Designing an antibody against ribosomal protein uS17

An arginine stood out on the strands of the target, small ribosomal subunit protein uS17 from Syntrophobacter fumaroxidans, because it formed a salt bridge with the starting antibody Fv. All structures and binding effects described here were computed, and none was measured.

Target sequence: MEEQKSGRKTRVGRVLSNKMDKTVVVVVERLIHHPQYHKFIRRQNKFKAHDAQNACRVGDRVIIEESRPISKDKRWVVVQVLDKAVI

Starting design: VH: EVQLVQSGAEVKKPGSSVKVSCKASGYTFKYYAMHWVRQAPGQGLEWIGEIIAVNDETNYNQKFKDRATLTVDKSTSTAYMELSSLRSEDTAVYYCARNGYNLETHTLFAIWGQGTLVTVSS VL: DIQMTQSPSSVSASVGDRVTITCKASQGIGYYLAWYQQKPGKSPKLLIYATGNLMSGVPSRFSDSGSGTDFTLTISSLQPEDFATYFCQQSLGGTFTFGGGTKVEIK

Structure prediction before any mutation:
Amino acid sequence: MEEQKSGRKTRVGRVLSNKMDKTVVVVVERLIHHPQYHKFIRRQNKFKAHDAQNACRVGDRVIIEESRPISKDKRWVVVQVLDKAVI
Amino acid sequence: EVQLVQSGAEVKKPGSSVKVSCKASGYTFKYYAMHWVRQAPGQGLEWIGEIIAVNDETNYNQKFKDRATLTVDKSTSTAYMELSSLRSEDTAVYYCARNGYNLETHTLFAIWGQGTLVTVSS
Amino acid sequence: DIQMTQSPSSVSASVGDRVTITCKASQGIGYYLAWYQQKPGKSPKLLIYATGNLMSGVPSRFSDSGSGTDFTLTISSLQPEDFATYFCQQSLGGTFTFGGGTKVEIK
């Protein structure tokens, strides 16, 4: 068996919403160097991710992994919940 | 069987550094955070920090931020905690611990290493 | 900076006794509290997480209750293997703070 590093992307983020069945919106924050200001800036991207077991709650820190399209807007799967959030 | 096996006890002089290893087995290493917690003799537990194996993201307790360094080697499924500028009050048992949530059963799954005694002699 | 105040620091009890241990959080943590058991020379063992969720293999004599800031662990009928130190731990949003511990020992 030829073992290759997965080309699938992973992201660590927090659950922003879980209003849809088996689907969460995850926000991922990155620091990007801004050459004009010689500073780092925060950039946020939102991802729809599949949560087959409805295990996630708003504020949970999660790992999402790129997958084949599950639906039109959903190409990510929740693979782990790292910690449970505050209500 | 999920296991975390830590390196052996160490005796250090003040001002030196220590690096404790934690070898993981029985799970997909990259999908979890590894936490480090210490316990001074007769005292409670104190969180040092965490490292998320998939992207090497670290979060530190502010108390240790300037002295602790957490790393992972994904090829050997091993996490490391290095603590520099050691003092006598750093004498403690150091634990690695993995937190994880089982998505199918909706249960937390926490595993601790056996602990590593670090003694800093004055 | 969520401080956990655990009491009592020790309990002297007999087999069969009901033992109650309390933790107070310095601010609201909802139900995100865990309880650990630690025996001498051993690593901590998670008993209960997120208030009310018993880990697999933990005897039903262990239970907890609480929300917000005030939490309790109860051992309904103490057994010889329950003599240990117990810690609470808040699990609020990626920060981790432990209580000072409660040593349960033979009267």
């Amino acid at each position: 068996m030829e073992e290759q590093k997965s080309g699938r992307k992973t992201r660590v983020g927090r659950v922003l919403s879980n209003k849809m069945d088996k689907t969460v919106v995850v926000v991922v924050e990155r620091l990007i160097h801004h050459p004009q200001y010689h500073k780092f800036i925060r950039r946020q991207n939102k991802f729809k991710a599949h949560d087959a077991q409805n295990a996630c709650r708003v504020g949970d820190r999660v790992i999402i992994e790129e997958s084949r399209p599950i639906s039109k807007d959903k190409r990510w799967v929740v693979v782990q919940v790292l910690d449970k959030a505050v209500i | 069987e999920v296991q975390l096996v830590q390196s052996g006890a160490e005796v250090k002089k003040p001002g030196s550094s220590v690096k404790v290893s934690c070898k993981a087995s029985g799970y997909t290493f990259k999908y979890y955070a590894m936490h480090w917690v210490r316990q001074a003799p007769g005292q409670g537990l104190e969180w040092i920090g965490e490292i998320i194996a998939v992207n090497d993201e670290t979060n530190y307790n502010q108390k240790f931020k300037d002295r602790a360094t957490l790393t992972v080697d994904k090829s050997t499924s091993t996490a490391y905690m290095e603590l520099s500028s050691l003092r006598s009050e750093d004498t403690a048992v150091y634990y690695c611990a993995r937190n994880g949530y089982n998505l199918e059963t909706h249960t937390l799954f926490a595993i601790w290493g056996q602990g590593t005694l670090v003694t800093v002699s004055s | 900076d969520i401080q956990m105040t655990q009491s009592p620091s020790s309990v002297s009890a007999s087999v069969g006794d009901r033992v109650t241990i309390t933790c107070k959080a310095s601010q609201g943590i909802g139900y995100y509290l865990a309880w650990y058991q630690q025996k001498p020379g051993k690593s901590p063992k998670l008993l209960i997480y997120a208030t009310g969720n018993l880990m697999s293999g933990v005897p039903s004599r262990f239970s907890d209750s609480g929300s917000g800031t005030d939490f309790t662990l109860t051992i309904s009928s103490l057994q010889p293997e329950d003599f240990a130190t117990y810690f609470c731990q808040q699990s609020l949003g990626g920060t981790f703070t432990f209580g000072g511990g409660t040593k349960v020992e033979i009267k």

Residues are numbered sequentially along each chain. The arginine, target R61, paired with heavy-chain E50. Nearby, heavy-chain I52 and V54 of CDR-H2 covered a largely nonpolar patch made of target T10, V12, I63 and L82. CDR-H1 met target E65, V79 and Q80, CDR-H3 reached the loop bearing target Q53 and A55, and CDR-L1 lay along the target's tail from K84 to V86.

1. The first candidate combined heavy-chain G100E and H106K, both in CDR-H3. The glycine had grazed target Q80, while the histidine had rested against target Q53 and A55 and hydrogen-bonded to the Q53 backbone. The candidate ranked far lower than the starting design. No reliable pose emerged, and this pair alone could not show which new charge was at fault.

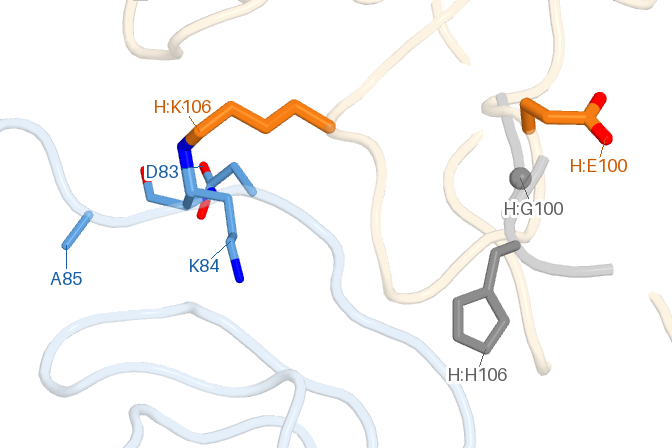
Heavy-chain G100E and H106K near target D83, K84 and A85, with the old binder laid onto the new pose, old side chains in gray, new ones in orange and target residues in blue. The close-ups each come from a single predicted structure, whose polar contacts are dashed; the description keeps to bonds found in a majority of the models.

2. This candidate carried heavy-chain Y31D in CDR-H1, N55L in CDR-H2, and Y101D and L103F in CDR-H3. Y31 had hydrogen-bonded to target E65 and, like L103, touched target V79, while N55 had brushed target V12. Y101 had lain against target A55, V81 and K84, with a backbone hydrogen bond to target Q80. Predicted affinity decreased sharply. The antibody could not be placed with confidence, but losing two aromatic surfaces and putting an aspartate beside the acidic target E65 were plausible causes.

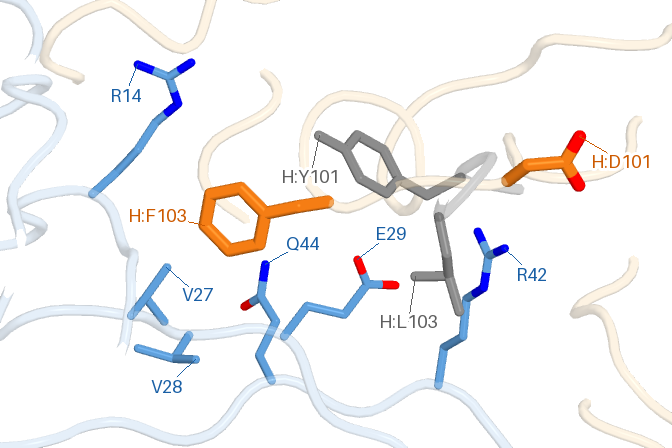
Heavy-chain Y101D and L103F with target R14, V27, E29 and R42, the old binder overlaid on the new pose.

3. Heavy-chain Y32Q, I52V and E104A, one in each heavy-chain CDR, came with light-chain Y32D in CDR-L1. Heavy-chain Y32 had hydrogen-bonded to target Q80, I52 had covered target V12 and L82, and E104 had just reached target Q53. The light-chain tyrosine had lined target K84 to V86, bonding to the A85 backbone. The set was predicted to weaken binding and gave no trustworthy pose. Every replacement shrank a side chain, so lost packing may have contributed.

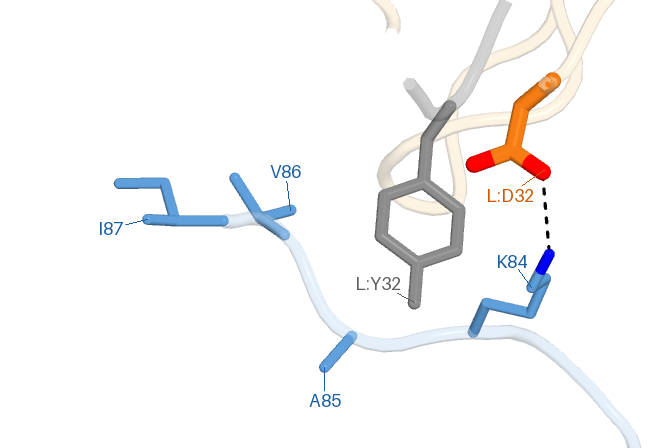
Light-chain Y32D beside target K84, A85, V86 and I87.

4. Heavy-chain H106K was next paired with light-chain I29G in CDR-L1. The histidine had held target Q53 and A55, whereas the isoleucine had no lasting contact with the target. This candidate probably ranked lower, though the result was uncertain. Without a dependable pose, there were no new contacts to explain it.

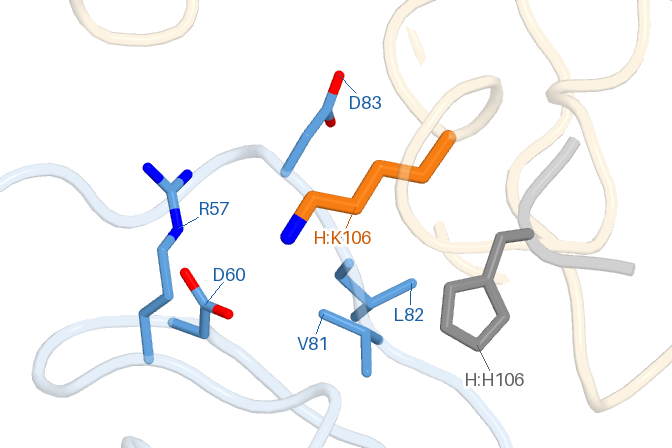
Heavy-chain H106K with target R57, D60 and V81 to D83, the old binder overlaid on the new pose.

5. Heavy-chain H106K was then made alone, removing the ring that had met target Q53 and A55. It was predicted to be very harmful, and the pose was unresolved. Here the loss belonged to a single replacement. A flexible, charged lysine probably could not reproduce the way a compact histidine ring both fitted against the loop and aimed a hydrogen bond at its backbone.

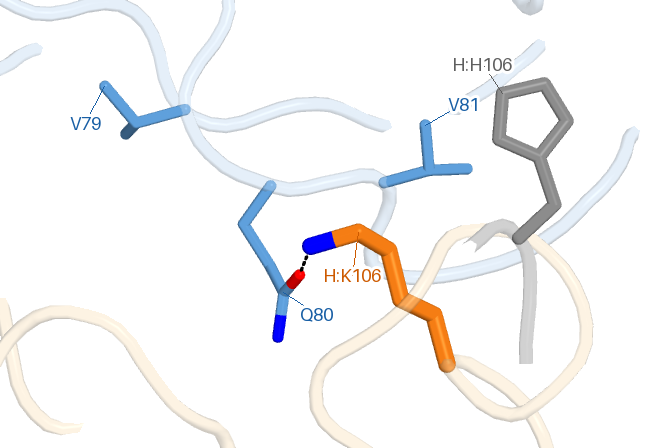
Heavy-chain H106K with target V79, Q80 and V81, the old binder overlaid on the new pose.

6. Heavy-chain V54S in CDR-H2 was combined with light-chain G93D in CDR-L3. The valine had sat against target T10 and I63, and the glycine had skimmed target R14. The pair was expected to hurt badly, and no convincing complex was modelled. Serine may have been too small and polar for the nonpolar patch, or aspartate may have strained a loop that relied on glycine's flexibility.

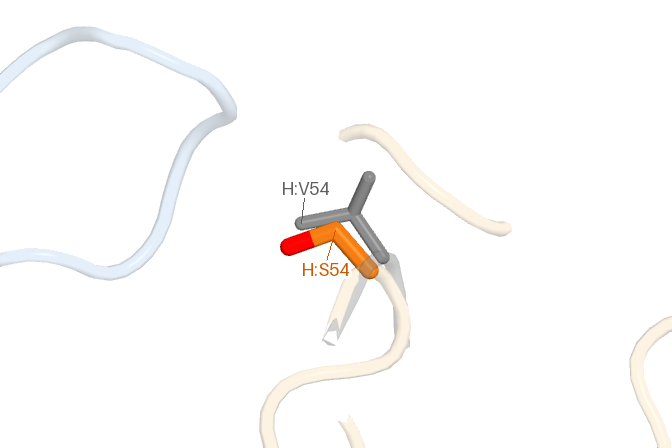
Heavy-chain V54S, with the old binder overlaid on the new pose and no target residue near enough to draw.

7. Heavy-chain H106K and A110Q in CDR-H3 were joined by light-chain G30I in CDR-L1 and L92N in CDR-L3. Of the old residues, only the histidine had steadily engaged the target, at Q53 and A55. The candidate ranked far lower, leaving the starting design as the best design so far. Its pose was unclear. H106K could have accounted for the loss, and the other replacements evidently did not rescue it.

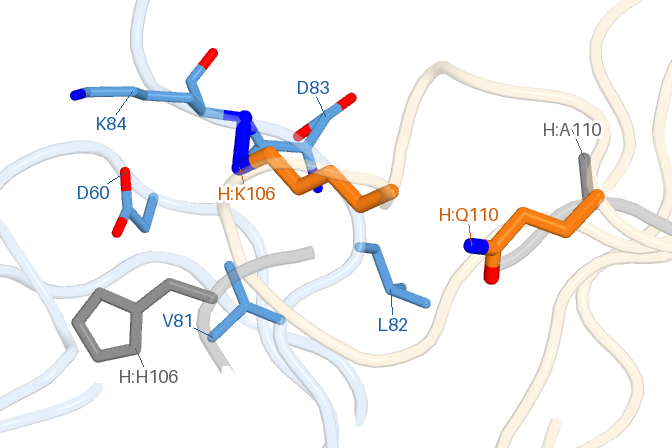
Heavy-chain H106K and A110Q with target D60 and V81 to K84, the old binder overlaid on the new pose.

8. Heavy-chain F29S, N55L and E104R, one in each heavy-chain CDR, came with light-chain I29G. Neither residue at position 29 had steadily touched the target, while N55 had brushed target V12 and E104 had brushed target Q53. Predicted affinity increased slightly, and all four replacements were carried forward. Heavy-chain L55 now lay against target T10, R11 and V12, heavy-chain R104 hydrogen-bonded to the target Q53 backbone, and light-chain G29 grazed target I87. As the pose shifted, heavy-chain H106 gained a hydrogen bond to target K84, and heavy-chain Y32 let go of target Q80. Leucine's fuller coverage of the strand may have helped, but no replacement could be credited separately.

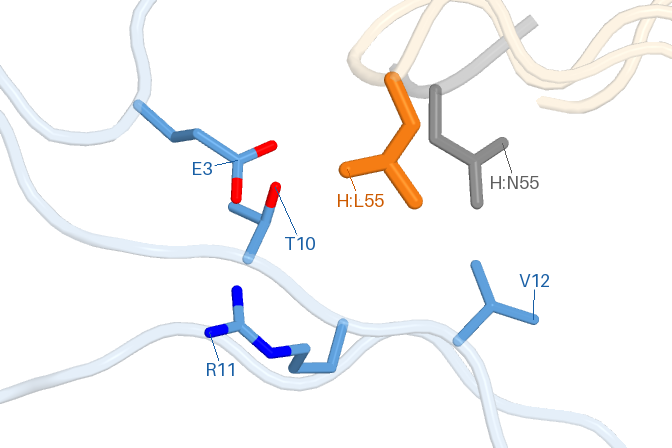
Heavy-chain N55L beside target E3, T10, R11 and V12.

9. The next candidate added heavy-chain E50W and V54Y and light-chain Y32Q and G94F. In the best design so far, E50 had paired with target R61, V54 had touched target I63, Y32 had leaned on target K84, and G94 in CDR-L3 had skimmed target R14. The combination was predicted to weaken binding. In a different pose, heavy-chain Y54 hydrogen-bonded to target T10 and light-chain F94 met target L82 and D83, but heavy-chain W50 and light-chain Q32 made no lasting contact. The new aromatic contacts apparently did not repay the loss of the salt bridge and the light-chain tyrosine.

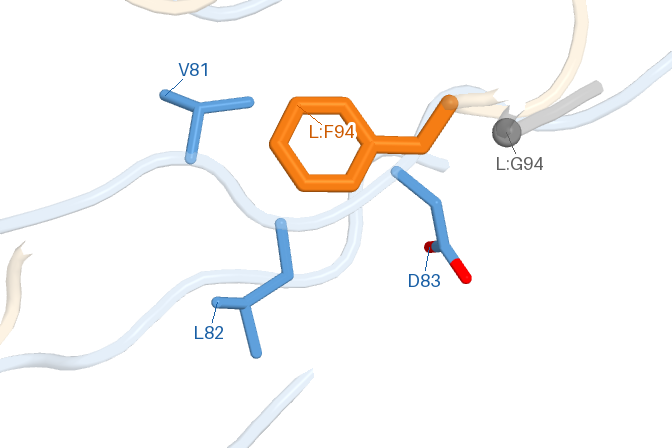
Light-chain G94F with target V81, L82 and D83, the old binder overlaid on the new pose.

10. Heavy-chain L55N restored the original asparagine, alongside heavy-chain R104P. The leucine had covered target T10 to V12, and the arginine had bonded to the target Q53 backbone. The pair was predicted to be harmless, ranking about the same, and was not kept. N55 made only glancing contact with target V12, while P104 settled against target Q53 and A55. Heavy-chain H106 traded target K84 for hydrogen bonds to the backbone of target V81 and L82. Either gains offset losses, or the leucine and arginine mattered little.

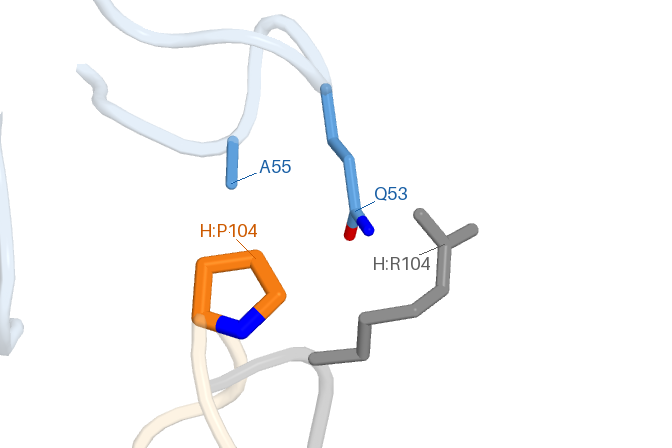
Heavy-chain R104P with target Q53 and A55, the old binder overlaid on the new pose.

11. Heavy-chain G100E returned by itself, at a glycine that now made a backbone hydrogen bond to target Q80. Predicted affinity was essentially unchanged, and the best design so far stood. The glutamate scarcely reached Q80, which instead formed hydrogen bonds with heavy-chain Y31 and N99, perhaps in compensation. This tolerance fitted H106K being the main problem in the first candidate, although the surrounding sequence had since changed.

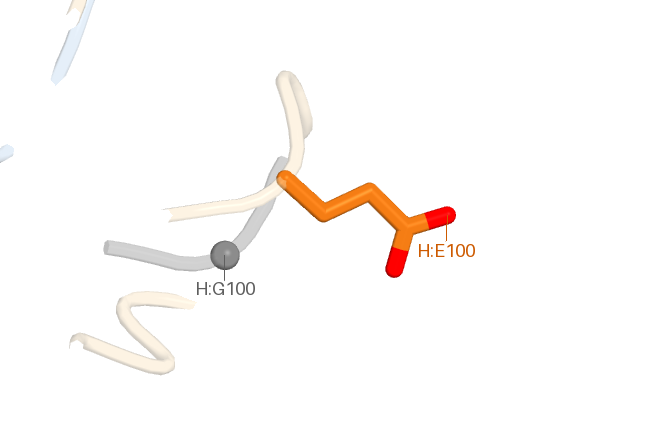
Heavy-chain G100E, with no target residue near enough to draw.

12. Heavy-chain L55F, N99M and R104D were combined with light-chain Y31V. L55 had covered target T10 to V12, and R104 had bonded to the target Q53 backbone. N99 in CDR-H3 had lightly touched target Q80 to L82, and Y31 in CDR-L1 had grazed target I87. The candidate ranked far lower, with no reliable pose. A rigid phenylalanine may have crowded the strand, but the cause remained open. Losing the arginine seemed an insufficient explanation, since proline had been tolerated there.

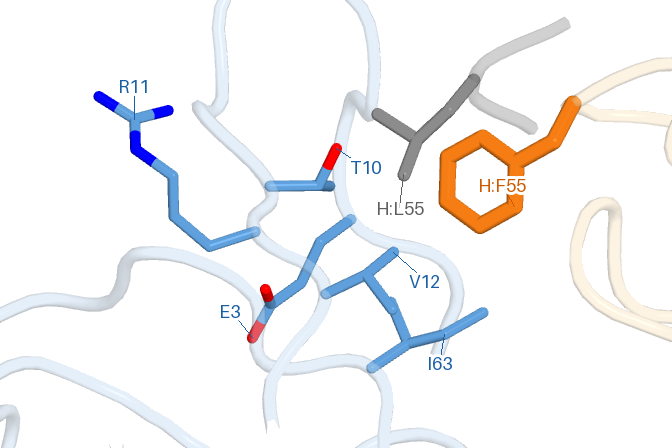
Heavy-chain L55F beside target E3, T10, R11, V12 and I63.

13. Heavy-chain N99L was made alone, exchanging the polar side chain at the edge of target Q80, V81 and L82 for a nonpolar one of similar size. It was predicted to strengthen binding and was kept. The leucine itself only brushed target L82. However, heavy-chain Y101 gained backbone hydrogen bonds with target Q80 and V81 and pressed against V81, while heavy-chain H106 released target K84 and L103 released target Q80. The benefit was probably indirect, with leucine seating CDR-H3 against the strand. Methionine, also nonpolar, had appeared only with other replacements, so its own effect was unknown.

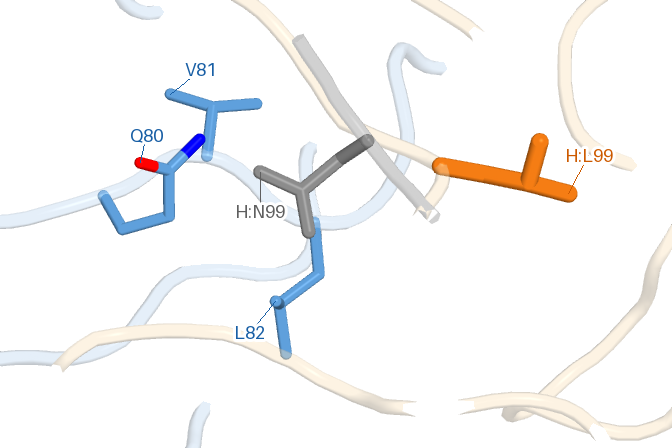
Heavy-chain N99L beside target Q80, V81 and L82.

14. Heavy-chain G100T was paired with light-chain F96Y in CDR-L3. The glycine had made faint contact with target Q80 to L82, and the phenylalanine with target D83. The pair was expected to help slightly, and both were kept. Light-chain Y96 hydrogen-bonded to D83, whereas heavy-chain T100 had no steady target contact. Light-chain Y31 gained a backbone-to-backbone hydrogen bond with target V86, and heavy-chain Y101 lost its equivalent with target V81. Tyrosine's hydroxyl suited the aspartate and offered a plausible reason, though the two replacements were never separated.

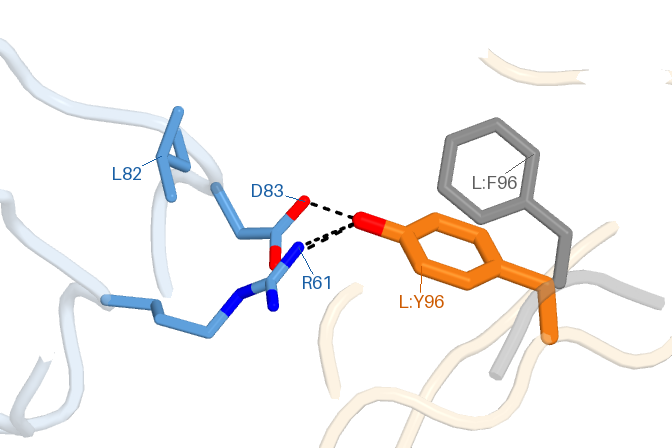
Light-chain F96Y beside target R61, L82 and D83.

This last candidate was the best overall. It carried heavy-chain F29S, N55L, N99L, G100T and E104R with light-chain I29G and F96Y. It ranked far higher than the starting design, and its interface was predicted with moderate confidence.

Final design: VH: EVQLVQSGAEVKKPGSSVKVSCKASGYTSKYYAMHWVRQAPGQGLEWIGEIIAVLDETNYNQKFKDRATLTVDKSTSTAYMELSSLRSEDTAVYYCARLTYNLRTHTLFAIWGQGTLVTVSS VL: DIQMTQSPSSVSASVGDRVTITCKASQGGGYYLAWYQQKPGKSPKLLIYATGNLMSGVPSRFSDSGSGTDFTLTISSLQPEDFATYFCQQSLGGTYTFGGGTKVEIK

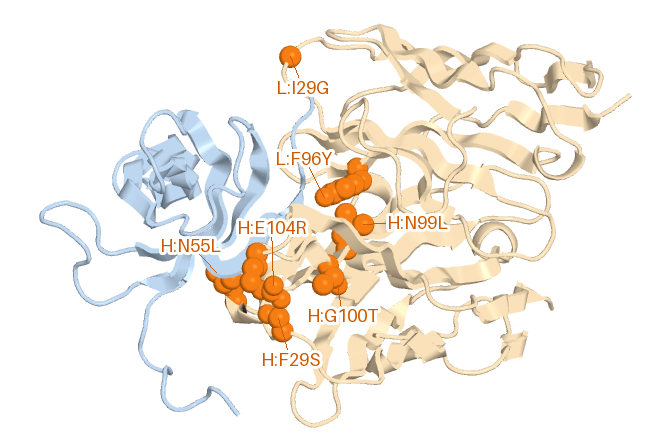
The whole final complex, with the target in pale blue, the binder in pale orange and side chains that differ from the start as orange spheres.

The predictions favored a binder that covered the target's nonpolar strand surface and answered its charged residues with polar partners. Aliphatic heavy-chain I52, V54 and L55 covered target T10, V12, I63 and L82, and heavy-chain L103 met target A55, V78 and V79. Acidic heavy-chain E50 paired with target R61. Tyrosines supplied rings and hydroxyls: heavy-chain Y31 at target E65, heavy-chain Y101 at target V81 and K84, light-chain Y32 at target R14 and the tail, and light-chain Y96 at target D83.

The clearest predicted preferences, each from a single replacement, were histidine over lysine at heavy-chain 106, facing target Q53 and A55, and leucine over asparagine at heavy-chain 99. Heavy-chain 100 and 104 accepted varied side chains. On the weaker evidence of grouped replacements, the predictions also argued against turning interface tyrosines into aspartate or glutamine, giving up the salt bridge, or putting serine or tyrosine at heavy-chain 54.